# Substitutions in a nanobody designed against ExbD/TolR

The target was the TonB-dependent biopolymer transport protein ExbD/TolR from Alphaproteobacteria, possibly a single domain of it.

Target sequence: MFLTVKADHSLALGEDDVTMGGLASALAVATKGNRDERIFLRADKTVEYGALMGVMDRLRAAGYLRIALVNLQGEAEGSAAPAPDAPP

Starting nanobody (VHH), numbered sequentially along the chain: QVQLVESGGGSVQAGGSLRLSCAASGVTDSVNIMGWFRQAPGKQREFVAAITRRDGSTYYADSVKGRFTITRDNAKNTMYLQMDSLKPEDTAVYYCNAQEFSRRRPGADYWGQGTQVTVSS

Predicted structure:
């Protein structure tokens, strides 16, 4: 199951936009009540690490402990330098 | 606009039962999930139960499985939470919740004002 933090910090669970406040119930529905399902947490490259940690804390509080972080280039050895894309 | 009104809260001794109701108005086809959350004094709000609008599938927090049952009466736009075998740890304000999910715009959620449930030993 994929949970995506978009560039504007809104959340998508699979293809559906969800709110932070409703995340626990959305996860229960999406995983069909399977709390052992692995959650793949990914984010737009512009999202700060602290924002991802906040989402992860919400996942743990909802009882989803099998979390895999995807696209966290700063934690991986040998990460390529990010290309700056746009002015502010 | 979606409006949610909880009722049925009250005081009960441990081992007792209560049934909460959530009357919903303004609910559109974009509301996908309804459910219950609760907040005990000094704690964060926690998920209790959810029910899907389309197929009526139900989901529960581990702390309430086997004791609480969520149901929905589509004709009345009313959701219920039957709470059996109540424990003092179930004491909290219980909130009704409705959620809209969308591929075209940010999702939205709606909350009731809450109803107090007190379970004394």
């Amino acid at each position: 199951m994929f949970l995506t933090v978009k560039a504007d910090h809104s959340l998508a669970l699979g293809e559906d936009d969800v709110t932070m406040g409703g995340l626990a119930s959305a996860l229960a529905v999406a995983t069909k009540g399977n709390r052992d399902e692995r959650i793949f947490l990914r984010a737009d490259k512009t999202v700060e690490y602290g924002a991802l940690m906040g989402v992860m804390d919400r996942l743990r509080a909802a009882g989803y402990l099998r979390i895999a972080l995807v696209n966290l280039q700063g934690e991986a050895e040998g990460s390529a330098a990010p290309a700056p894309d746009a002015p502010p | 606009q979606v409006q949610l009104v909880e009722s049925g809260g009250g005081s009960v001794q441990a081992g007792g039962s209560l049934r909460l109701s959530c009357a919903a108005s303004g609910v559109t086809d974009s509301v996908n999930i309804m459910g219950w959350f609760r907040q005990a004094p000094g704690k964060q709000r926690e998920f209790v139960a959810a029910i899907t609008r389309r197929d009526g599938s139900t989901y529960y927090a581990d702390s309430v499985k086997g004791r609480f049952t969520i149901t929905r009466d589509n004709a009345k736009n009313t959701m219920y939470l039957q709470m059996d075998s109540l424990k003092p740890e179930d004491t909290a304000v219980y909130y009704c919740n409705a959620q809209e999910f969308s591929r075209r715009r940010p999702g939205a959620d709606y909350w009731g004002q809450g109803t107090q449930v007190t379970v004394s030993s």

All structures and binding effects described here were predicted by computation, and none was measured.

## CDR1 and CDR2 at the target helix

The Y59R/G107N variant showed greatly reduced predicted binding relative to the starting design. Binder Y59, in CDR2, had packed against A28 and V29 of the target helix and K32 in the following loop, while G107, in CDR3, only grazed target D17 and T19. The variant could not be placed on the target with confidence. Replacing an aromatic ring with a positive charge beside target K32 may have been unfavorable, but the two substitutions could not be separated.

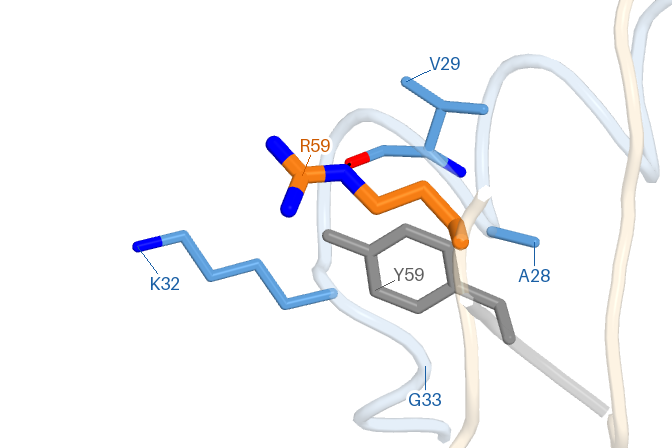
Y59R near target A28, V29, K32 and G33, with the old side chain in gray, the new one in orange and target residues in blue. Throughout, dashed lines are the polar contacts of just the one model drawn; the description keeps to bonds found in a majority of the models.

For I33P/S102T, predicted affinity was severely compromised. Binder I33, in CDR1, had rested on target S25 and V29, and S102, in CDR3, had lain at the edge of contact with target D17. No reliable complex emerged. Proline restricts the backbone and lacks an amide hydrogen, so it may have distorted CDR1, although the threonine could also have contributed. The starting design remained the running best.

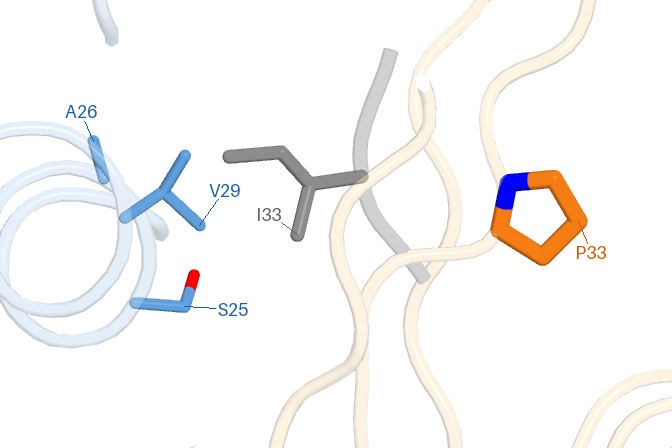
I33P near target S25, A26 and V29, with the variant overlaid on the earlier design's pose.

## CDR3 along the target strand, with its CDR1 and CDR2 neighbors

When F101I was applied, binding was predicted to strengthen. In CDR3, the phenylalanine had packed against V18 on the target strand and A26 on the helix. Isoleucine kept V18 and contacted target D16 in place of A26, and the backbone of binder framework residue Y60 gained a hydrogen bond to target R35. A more compact hydrophobic side chain may have let the nanobody settle better against the target. This variant became the running best.

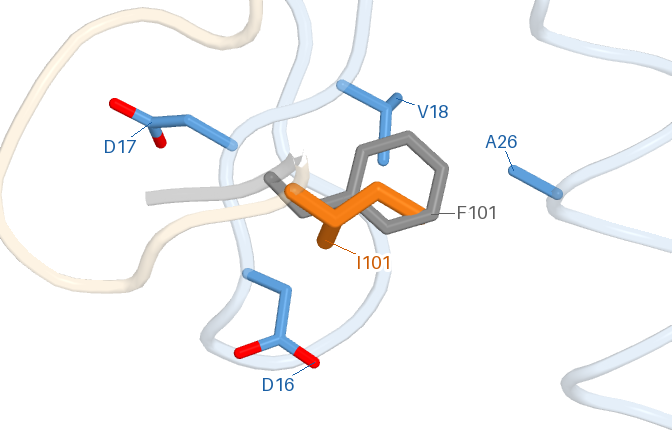
F101I near target D16, D17, V18 and A26.

With T52V/G107A, computed affinity increased. At CDR2 position 52, valine packed against target V29 as threonine had, but offered this nonpolar neighbor a methyl group in place of a hydroxyl. At position 107, glycine had only skimmed target D17, V18 and T19, whereas alanine packed against D17 and V18. Either change could plausibly have improved the fit, and both were carried forward.

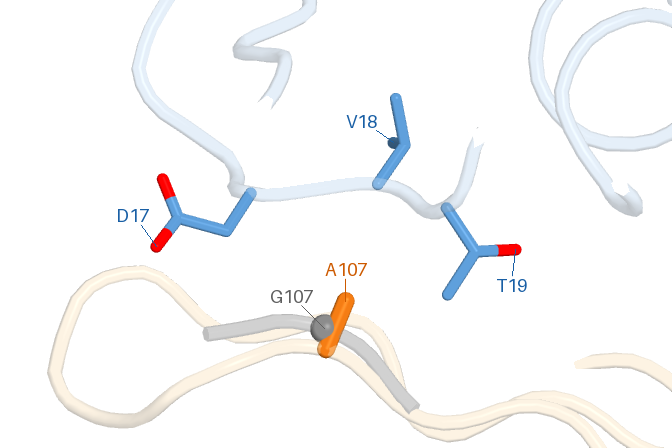
G107A near target D17, V18 and T19.

The A107K variant was predicted to bind less strongly than the running best. Lysine retained the contacts with target D17 and V18 and added T19, while binder Q99 gained a hydrogen bond to the backbone of target G22. These additions did not explain the loss. No salt bridge formed with D17, so the long, charged side chain may have paid for lost water and mobility with little in return. Alanine was kept.

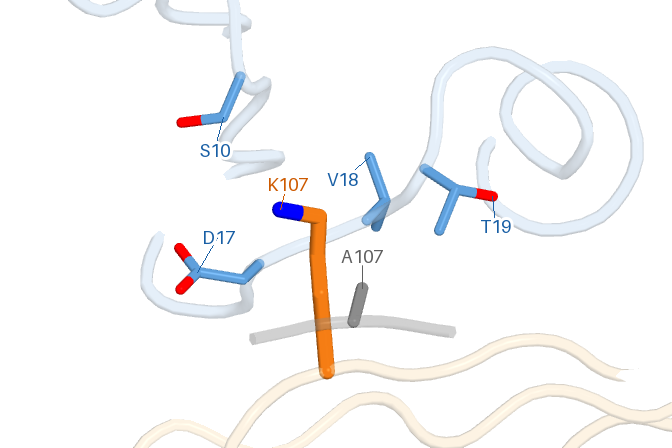
A107K near target S10, D17, V18 and T19.

For I33V/Q99E, the modelled verdict was improved binding. Binder I33 by then packed only against target V29, and the smaller valine preserved that contact. In CDR3, Q99 had packed against target G22 and formed a hydrogen bond with S25. Glutamate stayed on G22 but bonded to target T19 instead, a residue whose hydroxyl is a suitable partner for a carboxylate. The pair entered the running best, with the share of each substitution unresolved.

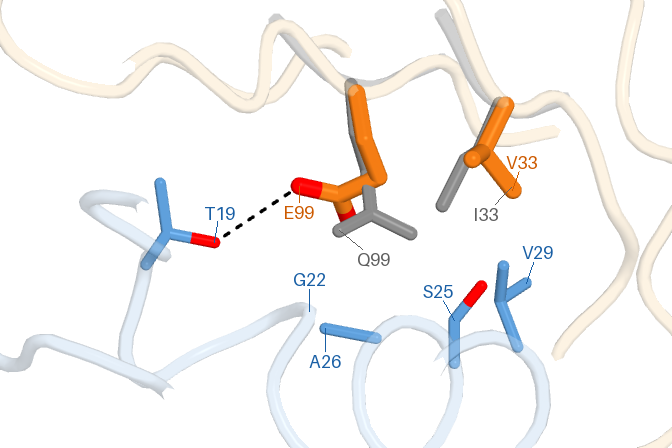
Q99E and I33V near target T19, G22, S25, A26 and V29.

The I101V variant showed reduced predicted binding. In the running best, binder I101 reached target D16, V18 and A26, spanning strand and helix. Valine, one carbon shorter, kept only D16 and lost both nonpolar partners. Together with the earlier phenylalanine result, this suggested that the site suited an intermediate size, and isoleucine was retained.

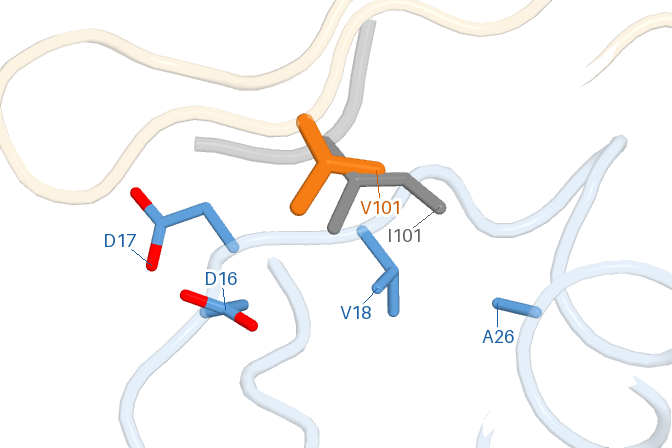
I101V near target D16, D17, V18 and A26.

For E100Q/A107K, modelled affinity fell sharply. CDR3 residue 100 made only marginal contact with target D17 as either glutamate or glutamine. Lysine at 107 packed against D17 but lost the V18 contact that alanine had made, and a new contact between binder framework residue F37 and target A24 did not compensate. The decline agreed with the earlier A107K result, although its greater size could not be assigned to E100Q, because the running best had also changed in between.

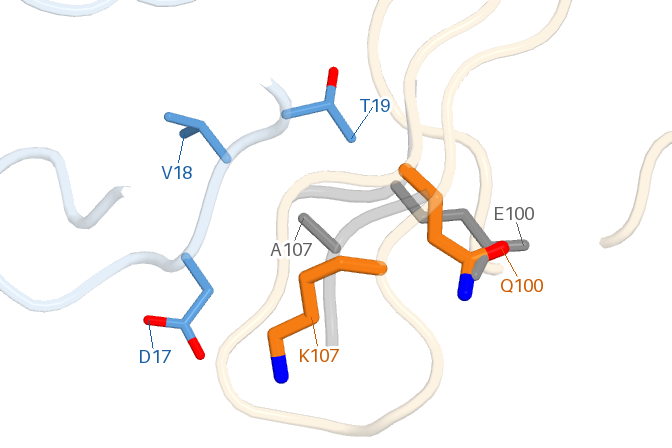
A107K and E100Q near target D17, V18 and T19.

When E99M/A107K was applied, binding was expected to weaken greatly. Methionine at 99 packed against target G22, S25 and A26 but gave up the glutamate's hydrogen bond to T19. Lysine at 107 lost the packing on target D17 and V18 and only brushed T19. Binder D109 gained a hydrogen bond to the backbone of target G22. A looser hold on the strand was a plausible cause, but the accompanying lysine left the effect of methionine itself unknown.

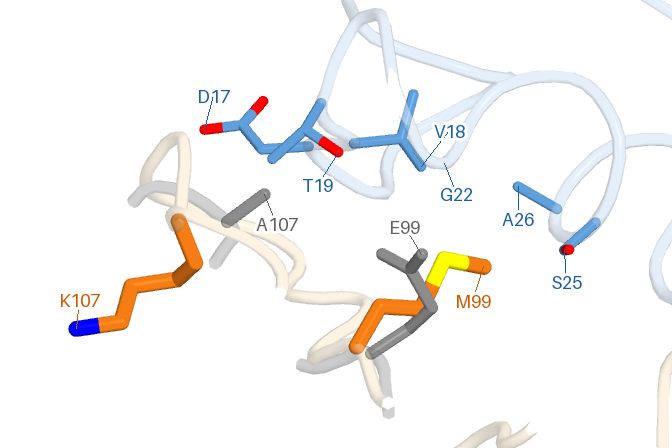
E99M and A107K near target D17, V18, T19, G22, S25 and A26.

As a result of A107D, predicted affinity decreased steeply. Binder A107 had packed against target D17 and V18, and the aspartate variant yielded no dependable pose. A carboxylate here would probably have been repelled by target D17. Because lysine had also fared worse, the simplest inference was that this position suited a small, uncharged side chain. The running best was unchanged.

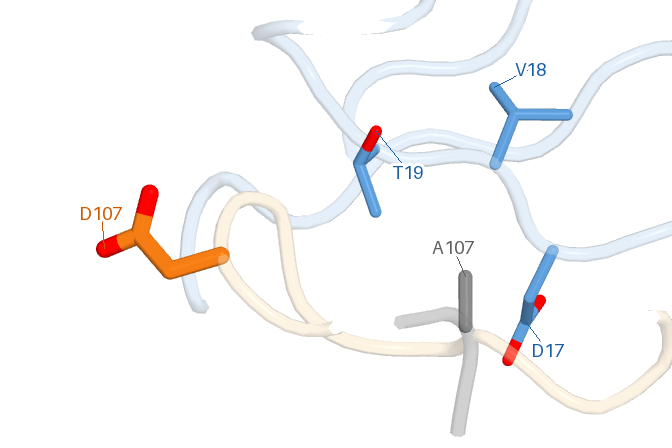
A107D near target D17, V18 and T19, with the variant overlaid on the earlier design's pose.

## The end of the helix and the E15 loop

The Y59N variant was predicted to bind far less strongly than the running best. Binder Y59 covered target A28, V29, K32 and G33, where the helix gives way to a loop. With asparagine, the binding arrangement could no longer be modelled confidently. A short, polar amide probably could not replace the broad surface that the ring presented to these residues.

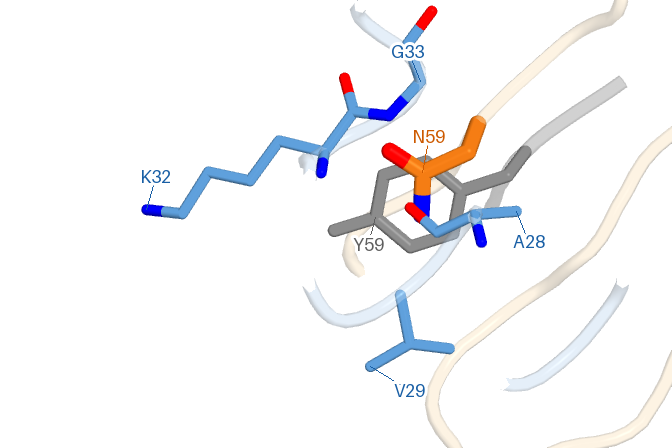
Y59N near target A28, V29, K32 and G33.

For Y59M, the computed verdict was much worse binding. The tyrosine's contacts with target A28, V29, K32 and G33 again gave way to an uncertain pose. Methionine is hydrophobic and fairly long, so nonpolar character alone appeared insufficient. The flat, rigid ring, and perhaps its hydroxyl, seemed to matter, and tyrosine stayed in the binder.

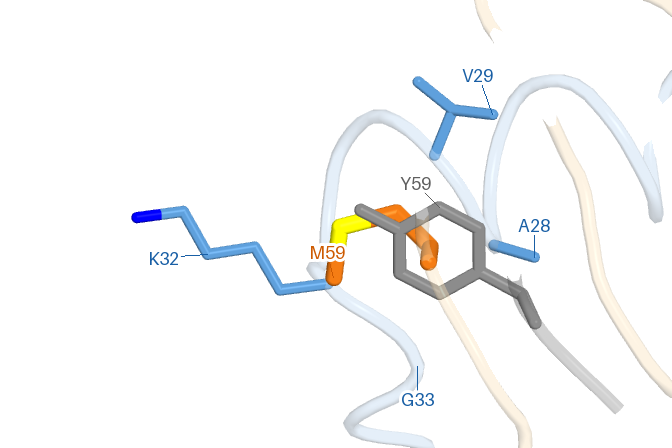
Y59M near target A28, V29, K32 and G33.

The V33G/R103W variant showed a large loss of predicted binding. Binder V33 had packed against target V29, while R103, in CDR3, had lain against target E15 and D16 and formed a salt bridge with E15. No trustworthy complex was obtained. Glycine removed the side chain facing the helix, and tryptophan put a bulky, neutral ring system where a positive charge had met two acidic residues. Either could have caused the loss, and neither was kept.

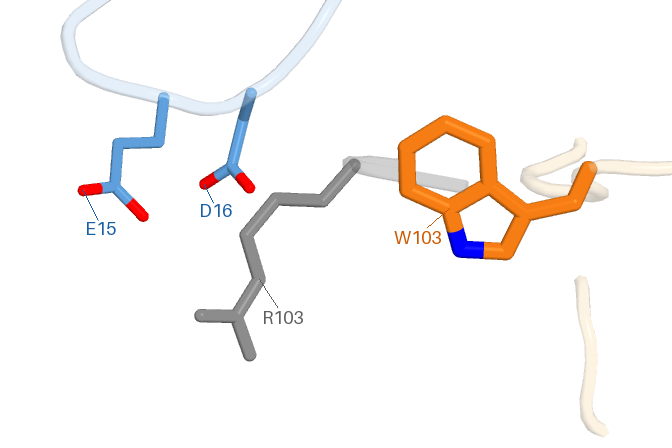
R103W near target E15 and D16, with the variant overlaid on the earlier design's pose.

## CDR3 around target T19

For D109E, modelled affinity improved. Binder D109 had both packed against target T19 and formed a hydrogen bond with it, whereas glutamate kept only the packing. The contacts therefore did not account for the gain. The extra methylene may have placed the charge more comfortably, given that binder E99 also bonded to T19. This variant became the running best.

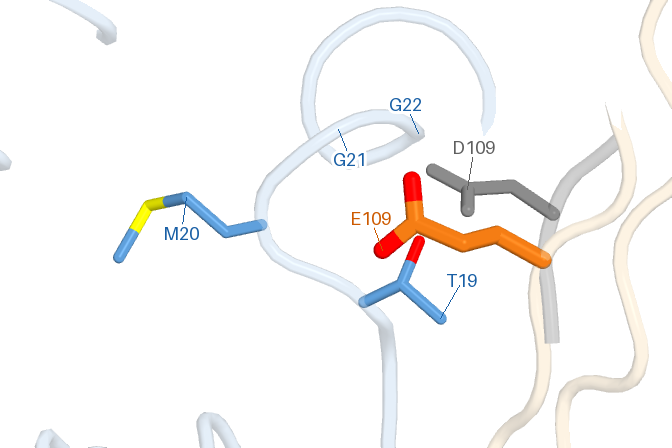
D109E near target T19, M20, G21 and G22.

When E109Y was applied, binding was predicted to weaken drastically. The glutamate had packed against target T19, and the tyrosine variant could not be positioned reliably. Both acidic residues had been accommodated at this position, so the ring may have been too bulky, or the negative charge may have been useful. Glutamate was retained.

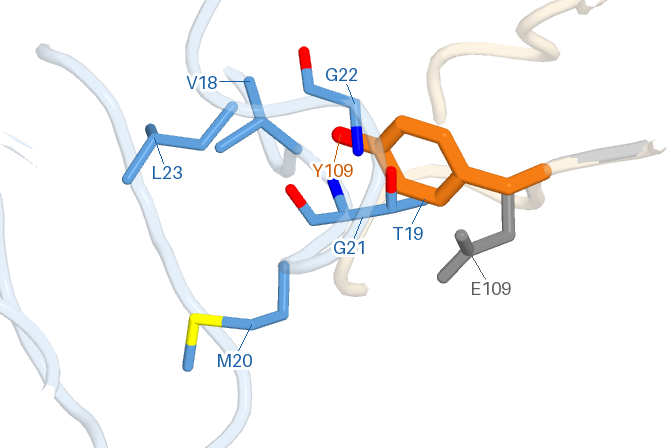
E109Y near target V18, T19, M20, G21, G22 and L23, with the variant overlaid on the earlier design's pose.

With R103G/E109D, computed affinity decreased. Glycine at 103 lost the salt bridge to target E15 and made only glancing contact with E15, D16 and D17. Aspartate at 109 packed against target T19 and restored the hydrogen bond to it. Losing the salt bridge was a plausible cost, but E109D also reversed a favorable substitution, so the decline could not be attributed to R103G alone. Neither was carried forward.

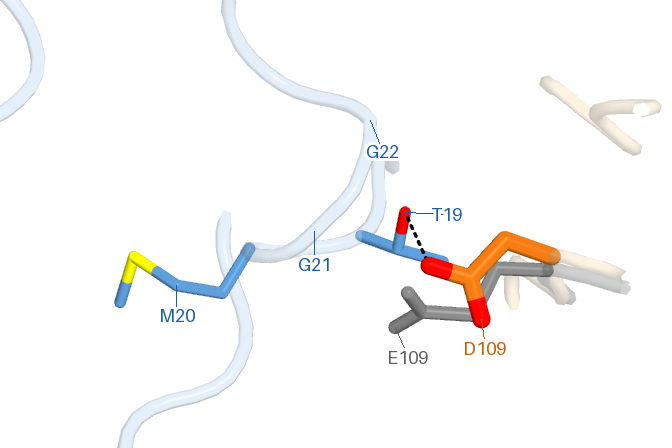
E109D near target T19, M20, G21 and G22.

## The interface as a whole

The best design overall carried I33V/T52V/Q99E/F101I/G107A/D109E. It was predicted to bind far better than the starting design, and its interface was modelled with confidence.

Final sequence: QVQLVESGGGSVQAGGSLRLSCAASGVTDSVNVMGWFRQAPGKQREFVAAIVRRDGSTYYADSVKGRFTITRDNAKNTMYLQMDSLKPEDTAVYYCNAEEISRRRPAAEYWGQGTQVTVSS

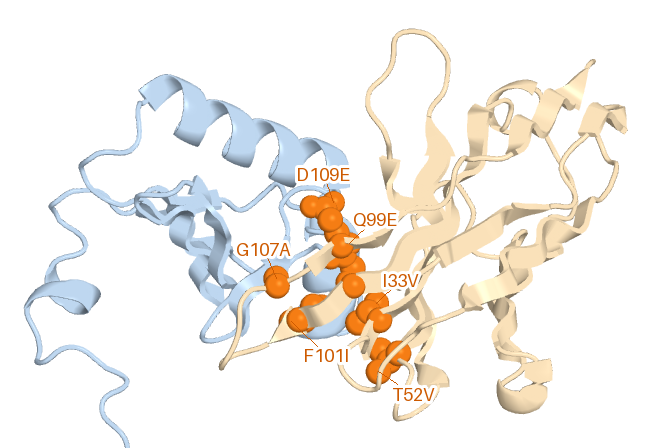
The final complex, with the target in pale blue, the binder in pale orange and side chains that differ from the start as orange spheres.

At the target helix, the predictions favored a largely nonpolar binder surface. Y59 covered target A28, V29, K32 and G33, and every replacement tried fared far worse. Binder V33 and V52 met target V29, although each valine had arrived with a second substitution. Binder framework residues F37 and F47 together covered target A24, S25 and A28, W111 rested on target G21, and the Y60 backbone bonded to target R35. None of these framework positions was varied.

Along the target strand, the predictions favored closely sized CDR3 side chains: isoleucine at 101 against target D16, V18 and A26, and alanine at 107 against D17 and V18, with a backbone hydrogen bond joining binder S102 to target D17. The favored charges were glutamates at binder 99 and 109 beside target T19, and arginine at 103 paired with target E15. The evidence for 99 and 103 came only from paired substitutions.

The predictions argued against asparagine or methionine at binder 59, phenylalanine or valine at 101, either charge at 107, and tyrosine at 109. Proline or glycine at 33 and loss of R103 were also disfavored, though only in combinations. Added contacts and hydrogen bonds did not reliably improve predicted binding, which appeared to depend more on matching the size and chemistry of each side chain to its site.